# Mutating an antibody Fv against a GNAT acetyltransferase

The starting design is an antibody Fv that meets a GNAT family acetyltransferase from Lachnospiraceae mainly through its VH loops. All structures and binding outcomes here are computed predictions, and none comes from an assay.

Target sequence: MNEIGEKETDEELLKGLISRINIADANEDVSFDVIWKDNHAAGFAFYSVDGGIKGVIPPGYGYIMEFYVEETWRRKGIGTDCVRRICERLKKVGCENIYLTSVPGSEEFWKNCGFTSTDLLDPDNGLHIWIRNI

Starting design: VH: QVQLQQSGAELMKPGASVKISCKATGYRILLYSFEWVKQRPGHGLEWIGEILPATGETHYNEKFKGKATFTADKSSNTAYMQLSSLTSEDSAVYYCARRLILLYLQQRYWGQGTSVTVSS VL: DIKMTQSPSSMYASLGERVTITCKASQDVGVYLNWFQQKPGKSPKTLIYRTSNLFDGVPSRFSGSGSGQDYSLTISSLEYEDMGIYYCLQDYKSPYTFGSGTKLEIK

Computed backbone of the complex, before any changes:
């Protein structure tokens, strides 16, 4: 899961954001970033240095767990720029590869960010794993 | 596939405590909570509460506060529930479930259940 | 606590029939409505999450729908393997609460 296509109520979204902040605060390998545009929170990114998936992804890959850009800001380069910055940060901490799973409808976005679909399947959701070398 | 392996059946005396384990196999630690559910014959399913191993945060159904205590071990991907001061009303099958906490992928995998019998 | 009222409590249906089971919440639970199947002696098995998303490996004859307070699980063409007890669960507000179950039998 890397891009959220469904809208949440403001209350439900806030509860989810607080949860992600708490996880990032408790775990040094986990990051939660707010995407700012014009003093407005335009989205967020939740990503980590990952422990891997046995038999599928070795430990030490970067993992983009959630990535959201508010609908009014989409397709204006904000998302692509944020992914580039995430990749740079993960490279600095030693990752050479990043993986994710794409929800239906987001595949073109991730391809444009340099990710390639693989034959590997995520055992939790059955979706194809996408990988980028960095 | 994700599998949850629960500890075996327990036969207990009134007033004792029991600790039930639930181990998730081989997958990402940070993306889920462990939930606990009680099922007595004829009483349906009752949600006891949950623990999020990533933070240690717990939420209890008020009905079970003081009865159930949750812990988790991130390194072994195992959650625990302790039931204290057992009575015959605690005799049930107890399920663990693992819920993904991602906003779009909030689905559950279930353990096989642990039968607890409190002799009276 | 949010009360989940499930209907019917039991039902008989024929092979190949369309079956609908309903679940009413005492307040709006949004997308946070899930469906499970339980066969005798087995643990619950997830069918539907977030109202309408089919769990991996669940046959496409199952579907979920609804919004607000009113939700349905539908089996488009009943098969023998579909016998069992069906439960809804709201996971919008703690404590999460189950419906009382619907026992489905083939006549």
């Amino acid at each position: 899961m890397n891009e959220i296509g469904e809208k949440e109520t403001d209350e439900e979204l806030l509860k989810g954001l607080i949860s992600r902040i708490n996880i990032a605060d408790a775990n040094e390998d986990v990051s939660f970033d707010v995407i700012w545009k014009d003093n407005h929170a335009a989205g967020f990114a939740f990503y980590s240095v990952d422990g891997g998936i046995k038999g599928v992804i070795p430990p030490g890959y970067g993992y983009i767990m959630e990535f959201y850009v508010e609908e009014t800001w989409r397709r204006k380069g904000i998302g692509t720029d944020c992914v580039r910055r995430i990749c740079e940060r993960l490279k600095k901490v030693g990752c050479e590869n990043i993986y994710l799973t794409s929800v239906p409808g987001s595949e073109e976005f991730w391809k444009n960010c340099g990710f390639t679909s693989t034959d590997l399947l995520d055992p939790d959701n059955g979706l194809h794993i996408w990988i980028r070398n960095i | 596939q994700v599998q949850l392996q629960q500890s075996g059946a327990e036969l207990m005396k009134p007033g004792a405590s029991v600790k039930i384990s639930c181990k998730a196999t081989g997958y990402r630690i940070l993306l889920y909570s462990f939930e606990w559910v009680k099922q007595r014959p004829g009483h349906g399913l009752e949600w006891i509460g949950e623990i999020l191993p990533a933070t240690g945060e717990t939420h209890y159904n008020e009905k079970f506060k003081g009865k159930a205590t949750f812990t988790a071990d991130k390194s072994s991907n195992t959650a625990y529930m302790q039931l204290s001061s057992l009575t015959s009303e605690d005799s049930a099958v107890y399920y663990c479930a693992r819920r993904l906490i991602l906003l779009y992928l909030q689905q559950r995998y279930w353990g096989q259940g642990t039968s607890v019998t409190v002799s009276s | 606590d949010i009360k989940m009222t499930q209907s019917p409590s039991s039902m008989y249906a024929s092979l190949g029939e369309r079956v609908t089971i309903t679940c009413k919440a005492s307040q709006d639970v949004g997308v946070y409505l899930n469906w499970f199947q339980q066969k005798p002696g087995k643990s619950p098995k997830t069918l539907i999450y977030r109202t309408s998303n089919l769990f991996d490996g669940v046959p496409s004859r199952f579907s979920g729908s609804g919004s607000g307070q009113d939700y349905s699980l539908t089996i488009s063409s009943l098969e023998y393997e579909d016998m069992g007890i069906y439960y809804c669960l709201q996971d919008y507000k703690s404590p999460y609460t189950f419906g009382s179950g619907t026992k489905l039998e083939i006549k």

Numbering runs sequentially along each chain, with no antibody numbering scheme. CDR-H1 lies against target Ile53, Tyr63 and Met65, with VH Arg28 forming salt bridges to target Asp122 and Asp124. CDR-H2 rests on the target helix carrying Asn22 and Ile23, while CDR-H3 reaches the target's Arg20, Glu66 and N-terminus. VL meets the acidic target residues Glu6, Glu8 and Glu12.

Each candidate is built from and compared with the parent sequence, the best design up to that point.

## Candidate 1: VH L103W and VL Y32E

VH Leu103, in CDR-H3, makes a backbone hydrogen bond to target Glu66. VL Tyr32, in CDR-L1, hydrogen-bonds to target Glu8 and touches Glu12.

The candidate is expected to be a stronger binder and becomes the parent sequence. VH Trp103 keeps the backbone bond, hydrogen-bonds to target Glu8 and nestles among Ile4, Leu13, Gly16, Leu17, Arg20 and Phe44. Filling this largely nonpolar pocket probably drives the gain, since VL Glu32 sits near like charges, though the mutations are not separated.

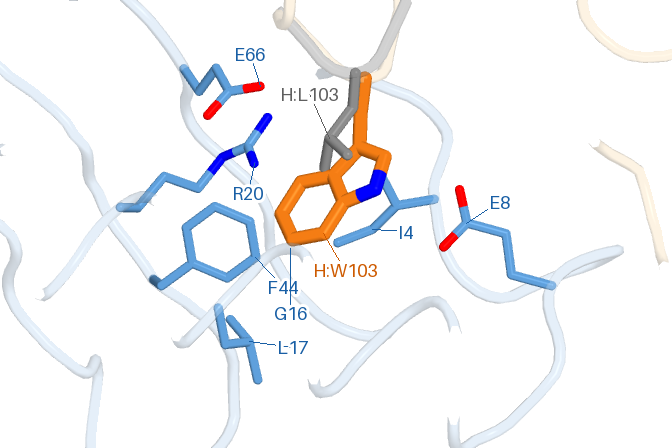
VH L103W among target Ile4, Glu8, Leu17, Arg20 and Phe44, with the old side chain gray, the new one orange and target residues blue. These views use one predicted model apiece and draw its polar contacts as dashes; the description keeps to bonds found in a majority of the models.

## Candidate 2: VH W103I

Isoleucine replaces VH Trp103, which occupies the pocket between the target's helix and Phe44.

The modelled interaction gets much weaker, and the parent sequence stays. No reliable binding arrangement emerges, so new contacts cannot be read. Hydrophobicity alone seems insufficient here without the indole's size.

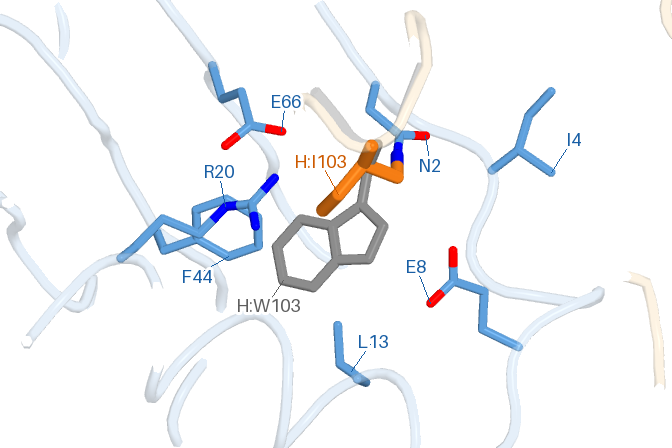
VH W103I beside target Ile4, Leu13, Arg20 and Phe44.

## Candidate 3: VH Y27N and VH L30I

In CDR-H1, VH Tyr27 lies against the target loop of Gly52, Ile53 and Lys54, and VH Leu30 touches target Asn27.

A stronger binder is predicted, and both mutations are kept. VH Asn27 only grazes target Gly52 and Ile53, and VH Ile30 only grazes target Asn27 and Val30. VH Leu100 gains contact with target Asp124, but these contacts do not readily explain the improvement.

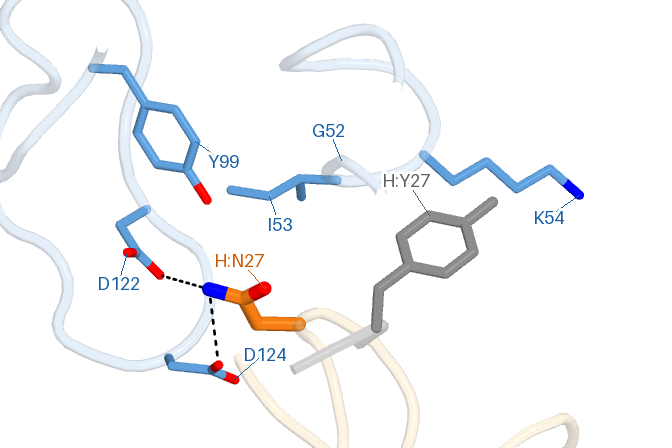
VH Y27N near target Gly52, Ile53, Lys54 and Asp124.

## Candidate 4: VH L31M and VL R50Y

VH Leu31, in CDR-H1, rests on the target strand residues Tyr63 and Met65. VL Arg50, in CDR-L2, forms a salt bridge with target Glu8.

This pair is expected to bind more weakly and is dropped. VH Met31 retains target Met65 but loses Tyr63. VL Tyr50 touches target Lys7 and hydrogen-bonds to Glu8, without the charge pairing. Either loss could be responsible.

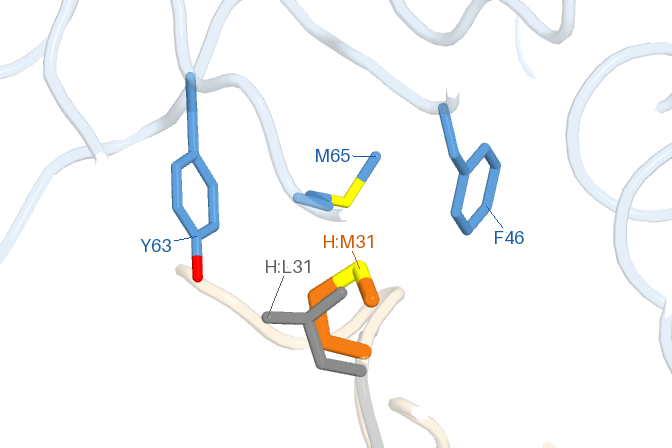
VH L31M with target Phe46, Tyr63 and Met65.

## Candidate 5: VH I29P

Proline replaces VH Ile29, a CDR-H1 residue with no persistent target contact.

The modelled interaction strengthens, making this the parent sequence. VH Pro29 has no steady contact either, but VH Asn27 gains a hydrogen bond to the backbone of target Lys54. Meanwhile VH Tyr32, Arg98 and Leu100 lose interactions with target Asp124. Proline restricts the backbone and may hold the loop in a useful shape.

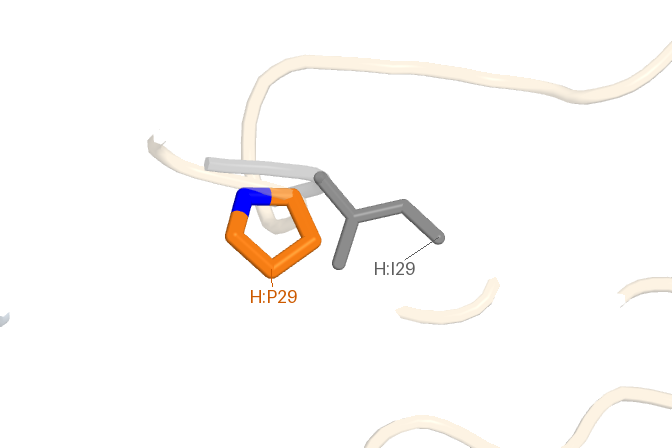
VH I29P, with no target residue close enough to be drawn.

## Candidate 6: VH N27F and VH L105Q

VH Asn27 now touches target Ile53 and hydrogen-bonds to Asp124 and the Lys54 backbone. VH Leu105, in CDR-H3, lies against target Asn125 and Leu127.

Predicted binding weakens, so neither mutation is kept. VH Phe27 contacts target Ile53, Pro123 and Asp124 but makes none of those hydrogen bonds. VH Gln105 bonds to target Asn125 and gives up Leu127. Lost polar bonds at one site or lost nonpolar contact at the other could explain the result.

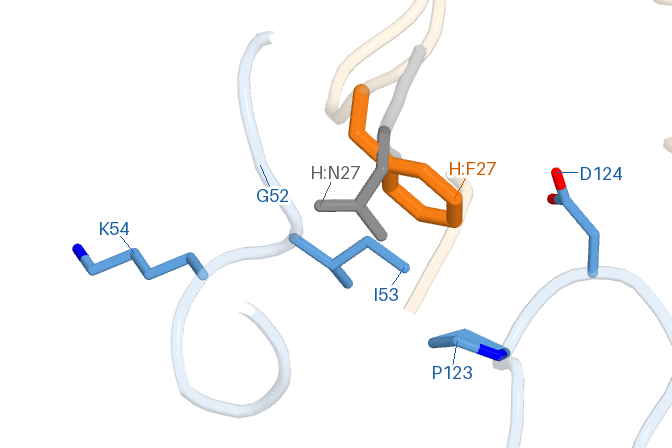
VH N27F near target Ile53, Lys54, Pro123 and Asp124.

## Candidate 7: VH L31V

This mutation shortens VH Leu31, which sits against target Tyr63 and Met65.

The candidate is expected to be a weaker binder and is set aside. VH Val31 merely brushes target Phe46 and Met65, and VH Asn27 loses its hydrogen bonds. Valine is probably too short to seat the loop against the target's strands.

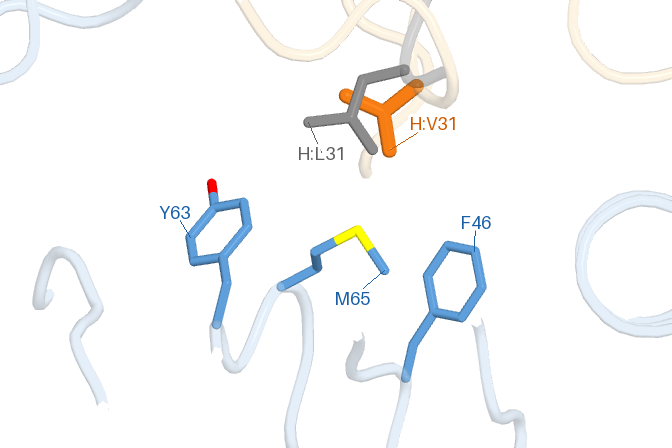
VH L31V with target Phe46, Tyr63 and Met65.

## Candidate 8: VH R28W and VH Y104D

VH Arg28 touches target Asp50 and Ile53, hydrogen-bonds to Tyr63 and pairs with Asp122 and Asp124. VH Tyr104, in CDR-H3, contacts target Asn2, Glu66 and Val103 and bonds to the Met65 backbone.

Modelled binding falls sharply, leaving the parent sequence unchanged. The complex has no dependable predicted arrangement. Removing a positive charge from an acidic patch is a plausible cause, but aspartate near target Glu66 may also contribute.

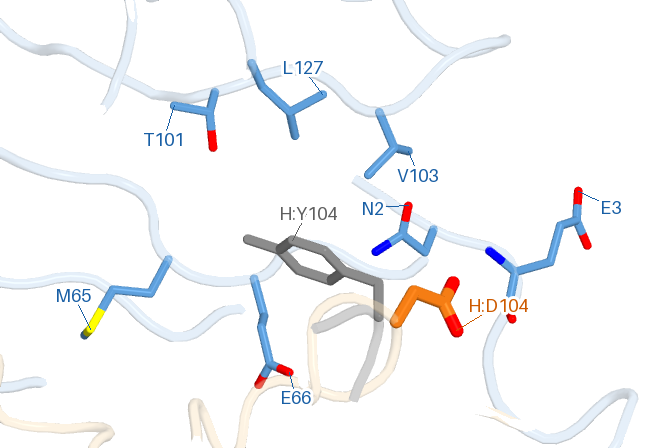
VH Y104D near target Asn2, Met65, Glu66 and Val103.

## Candidate 9: VH N27Q and VH W103T

VH Asn27 hydrogen-bonds to target Lys54 and Asp124, while VH Trp103 fills the pocket by target Leu17 and Phe44.

A much weaker binder is predicted, and both mutations are discarded. VH Gln27 barely reaches target Asp124. VH Thr103 touches target Ile4 and hydrogen-bonds to Arg20 and Glu66, but leaves most of the pocket empty. That vacancy fits the isoleucine result, although the lost VH Asn27 bonds may add to the cost.

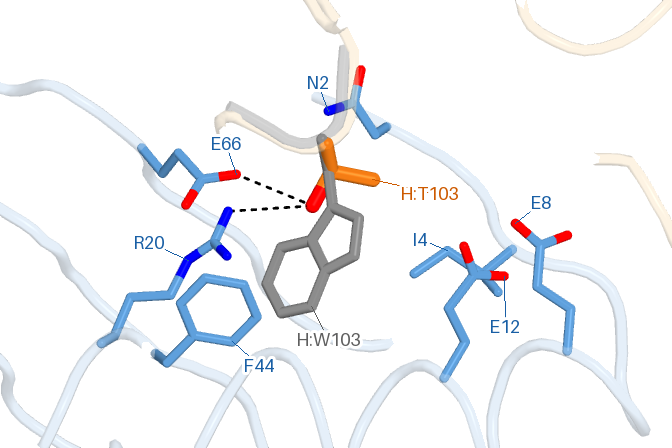
VH W103T beside target Ile4, Arg20, Phe44 and Glu66.

## Candidate 10: VH L102G

Glycine removes the side chain of VH Leu102, which lies in CDR-H3 against target Met65 and Glu66.

The modelled interaction becomes much weaker, so leucine stays. VH Gly102 makes only glancing contact with target Arg20 and Glu66. It likely leaves a gap and may loosen the loop beside VH Trp103.

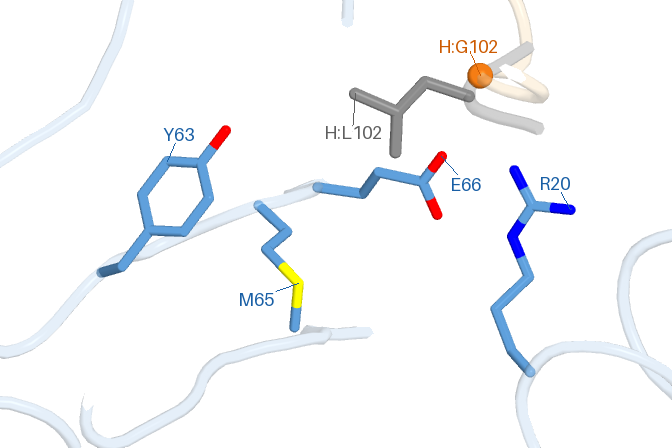
VH L102G near target Arg20, Met65 and Glu66.

## Candidate 11: VH Y104E and VH Y109W

VH Tyr104 contacts target Asn2, Glu66 and Val103 and bonds to the Met65 backbone. VH Tyr109, also in CDR-H3, hydrogen-bonds to the backbone of target Asp124.

Together the mutations are expected to give a stronger binder, and both enter the parent sequence. VH Glu104 touches target Met1, Asn2 and Val103 and bonds to the Asn2 backbone, while VH Trp109 leans on target Asp124. Elsewhere, target Lys15 gains a salt bridge from VH Glu50 and a hydrogen bond from VL Tyr96. A small shift of the whole interface may underlie the gain, which cannot be assigned to either mutation.

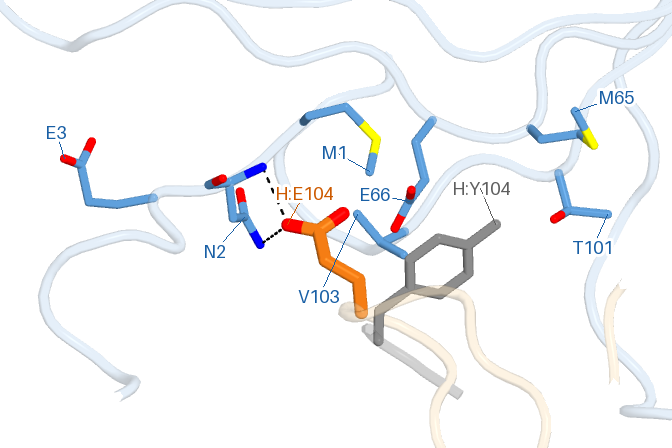
VH Y104E near target Met1, Asn2, Glu66 and Val103.

## Candidate 12: VH L102W

Tryptophan replaces VH Leu102, which now contacts target Phe46, Met65 and Glu66.

Predicted binding is far weaker, and the mutation is dropped. VH Trp102 meets target Tyr63 and Glu66 but loses Phe46 and Met65, and the salt bridge to target Lys15 disappears. Given the glycine result, this site seems to need a close fit that a bulky ring cannot supply.

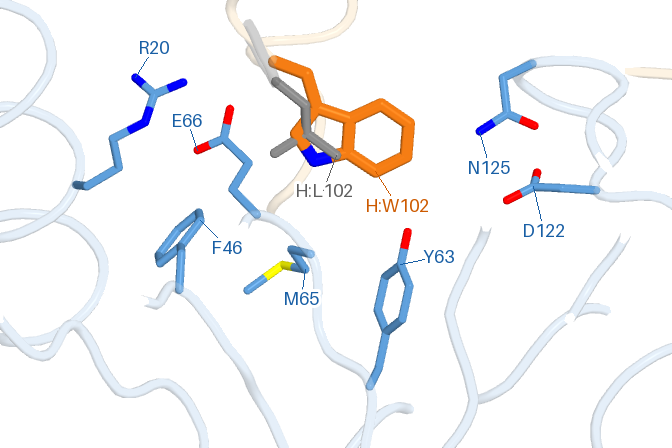
VH L102W with target Phe46, Tyr63, Met65 and Glu66.

## Candidate 13: VH W103I

This mutation recurs in the updated parent sequence, where VH Trp103 fills its pocket and hydrogen-bonds to target Glu8.

The candidate is expected to be a weaker binder, by less than in the earlier comparison, and tryptophan stays. VH Ile103 keeps only the backbone bond to target Glu66. The intervening mutations may cushion the loss of the pocket contacts.

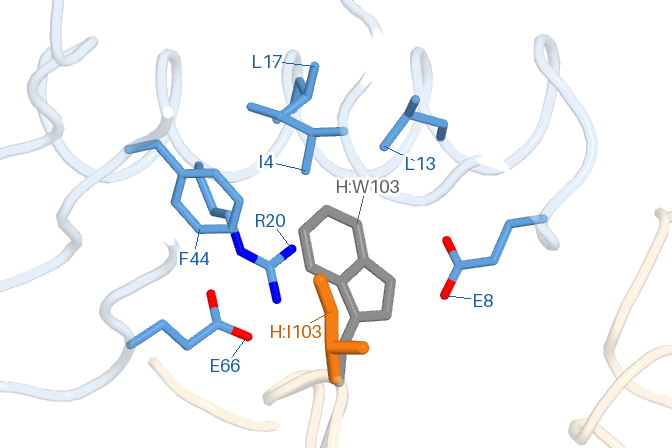
VH W103I beside target Ile4, Glu8, Leu17 and Phe44.

## Candidate 14: VH E50D and VH L102V

VH Glu50, in CDR-H2, pairs with target Lys15, and VH Leu102 touches target Phe46, Met65 and Glu66.

The modelled interaction gets weaker, and the parent sequence stands. VH Asp50 has no stable contact, VH Val102 retains only target Glu66, and VH Glu57 loses its bonds to target Ser19 and Asn22. Both replacements appear too short, though their effects are not separated.

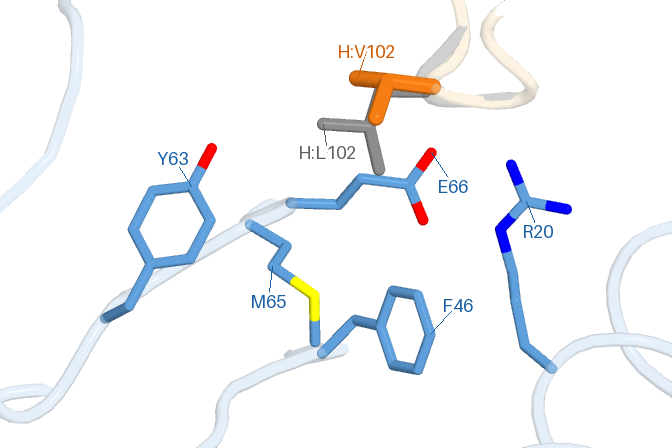
VH L102V near target Phe46, Met65 and Glu66.

## The resulting design

Candidate 11 is the best overall, carrying VH Y27N, I29P, L30I, L103W, Y104E and Y109W with VL Y32E. It is expected to be a much stronger binder than the start, and its interface is predicted with confidence.

Final sequence: VH: QVQLQQSGAELMKPGASVKISCKATGNRPILYSFEWVKQRPGHGLEWIGEILPATGETHYNEKFKGKATFTADKSSNTAYMQLSSLTSEDSAVYYCARRLILWELQQRWWGQGTSVTVSS VL: DIKMTQSPSSMYASLGERVTITCKASQDVGVELNWFQQKPGKSPKTLIYRTSNLFDGVPSRFSGSGSGQDYSLTISSLEYEDMGIYYCLQDYKSPYTFGSGTKLEIK

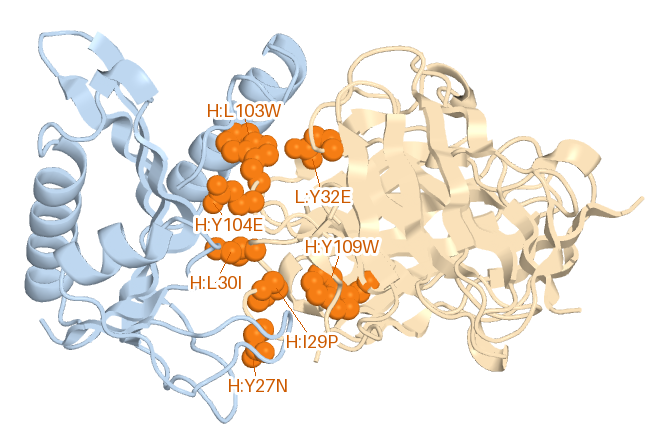
The whole final complex, with the target pale blue, the binder pale orange and side chains that differ from the start as orange spheres.

## What this target wants

The predictions favor a large aromatic side chain at VH 103, where tryptophan fills the pocket around target Leu13, Leu17 and Phe44. They favor leucine at VH 31 and VH 102, fitted against target Phe46 and Met65, and proline at VH 29, probably for loop shape.

Support for the polar contacts is less direct, coming from paired mutations. The preferred set has VH Arg28 facing target Asp122 and Asp124, VH Asn27 bonding to the target Lys54 backbone, and VH Glu50 reaching target Lys15. VH Glu104 and Trp109 are favored as a pair.

The predictions argue against shrinking VH 103, shortening VH 31, or moving VH 102 to either extreme of size. Replacing VH Arg28 or shortening VH Glu50 also looks risky.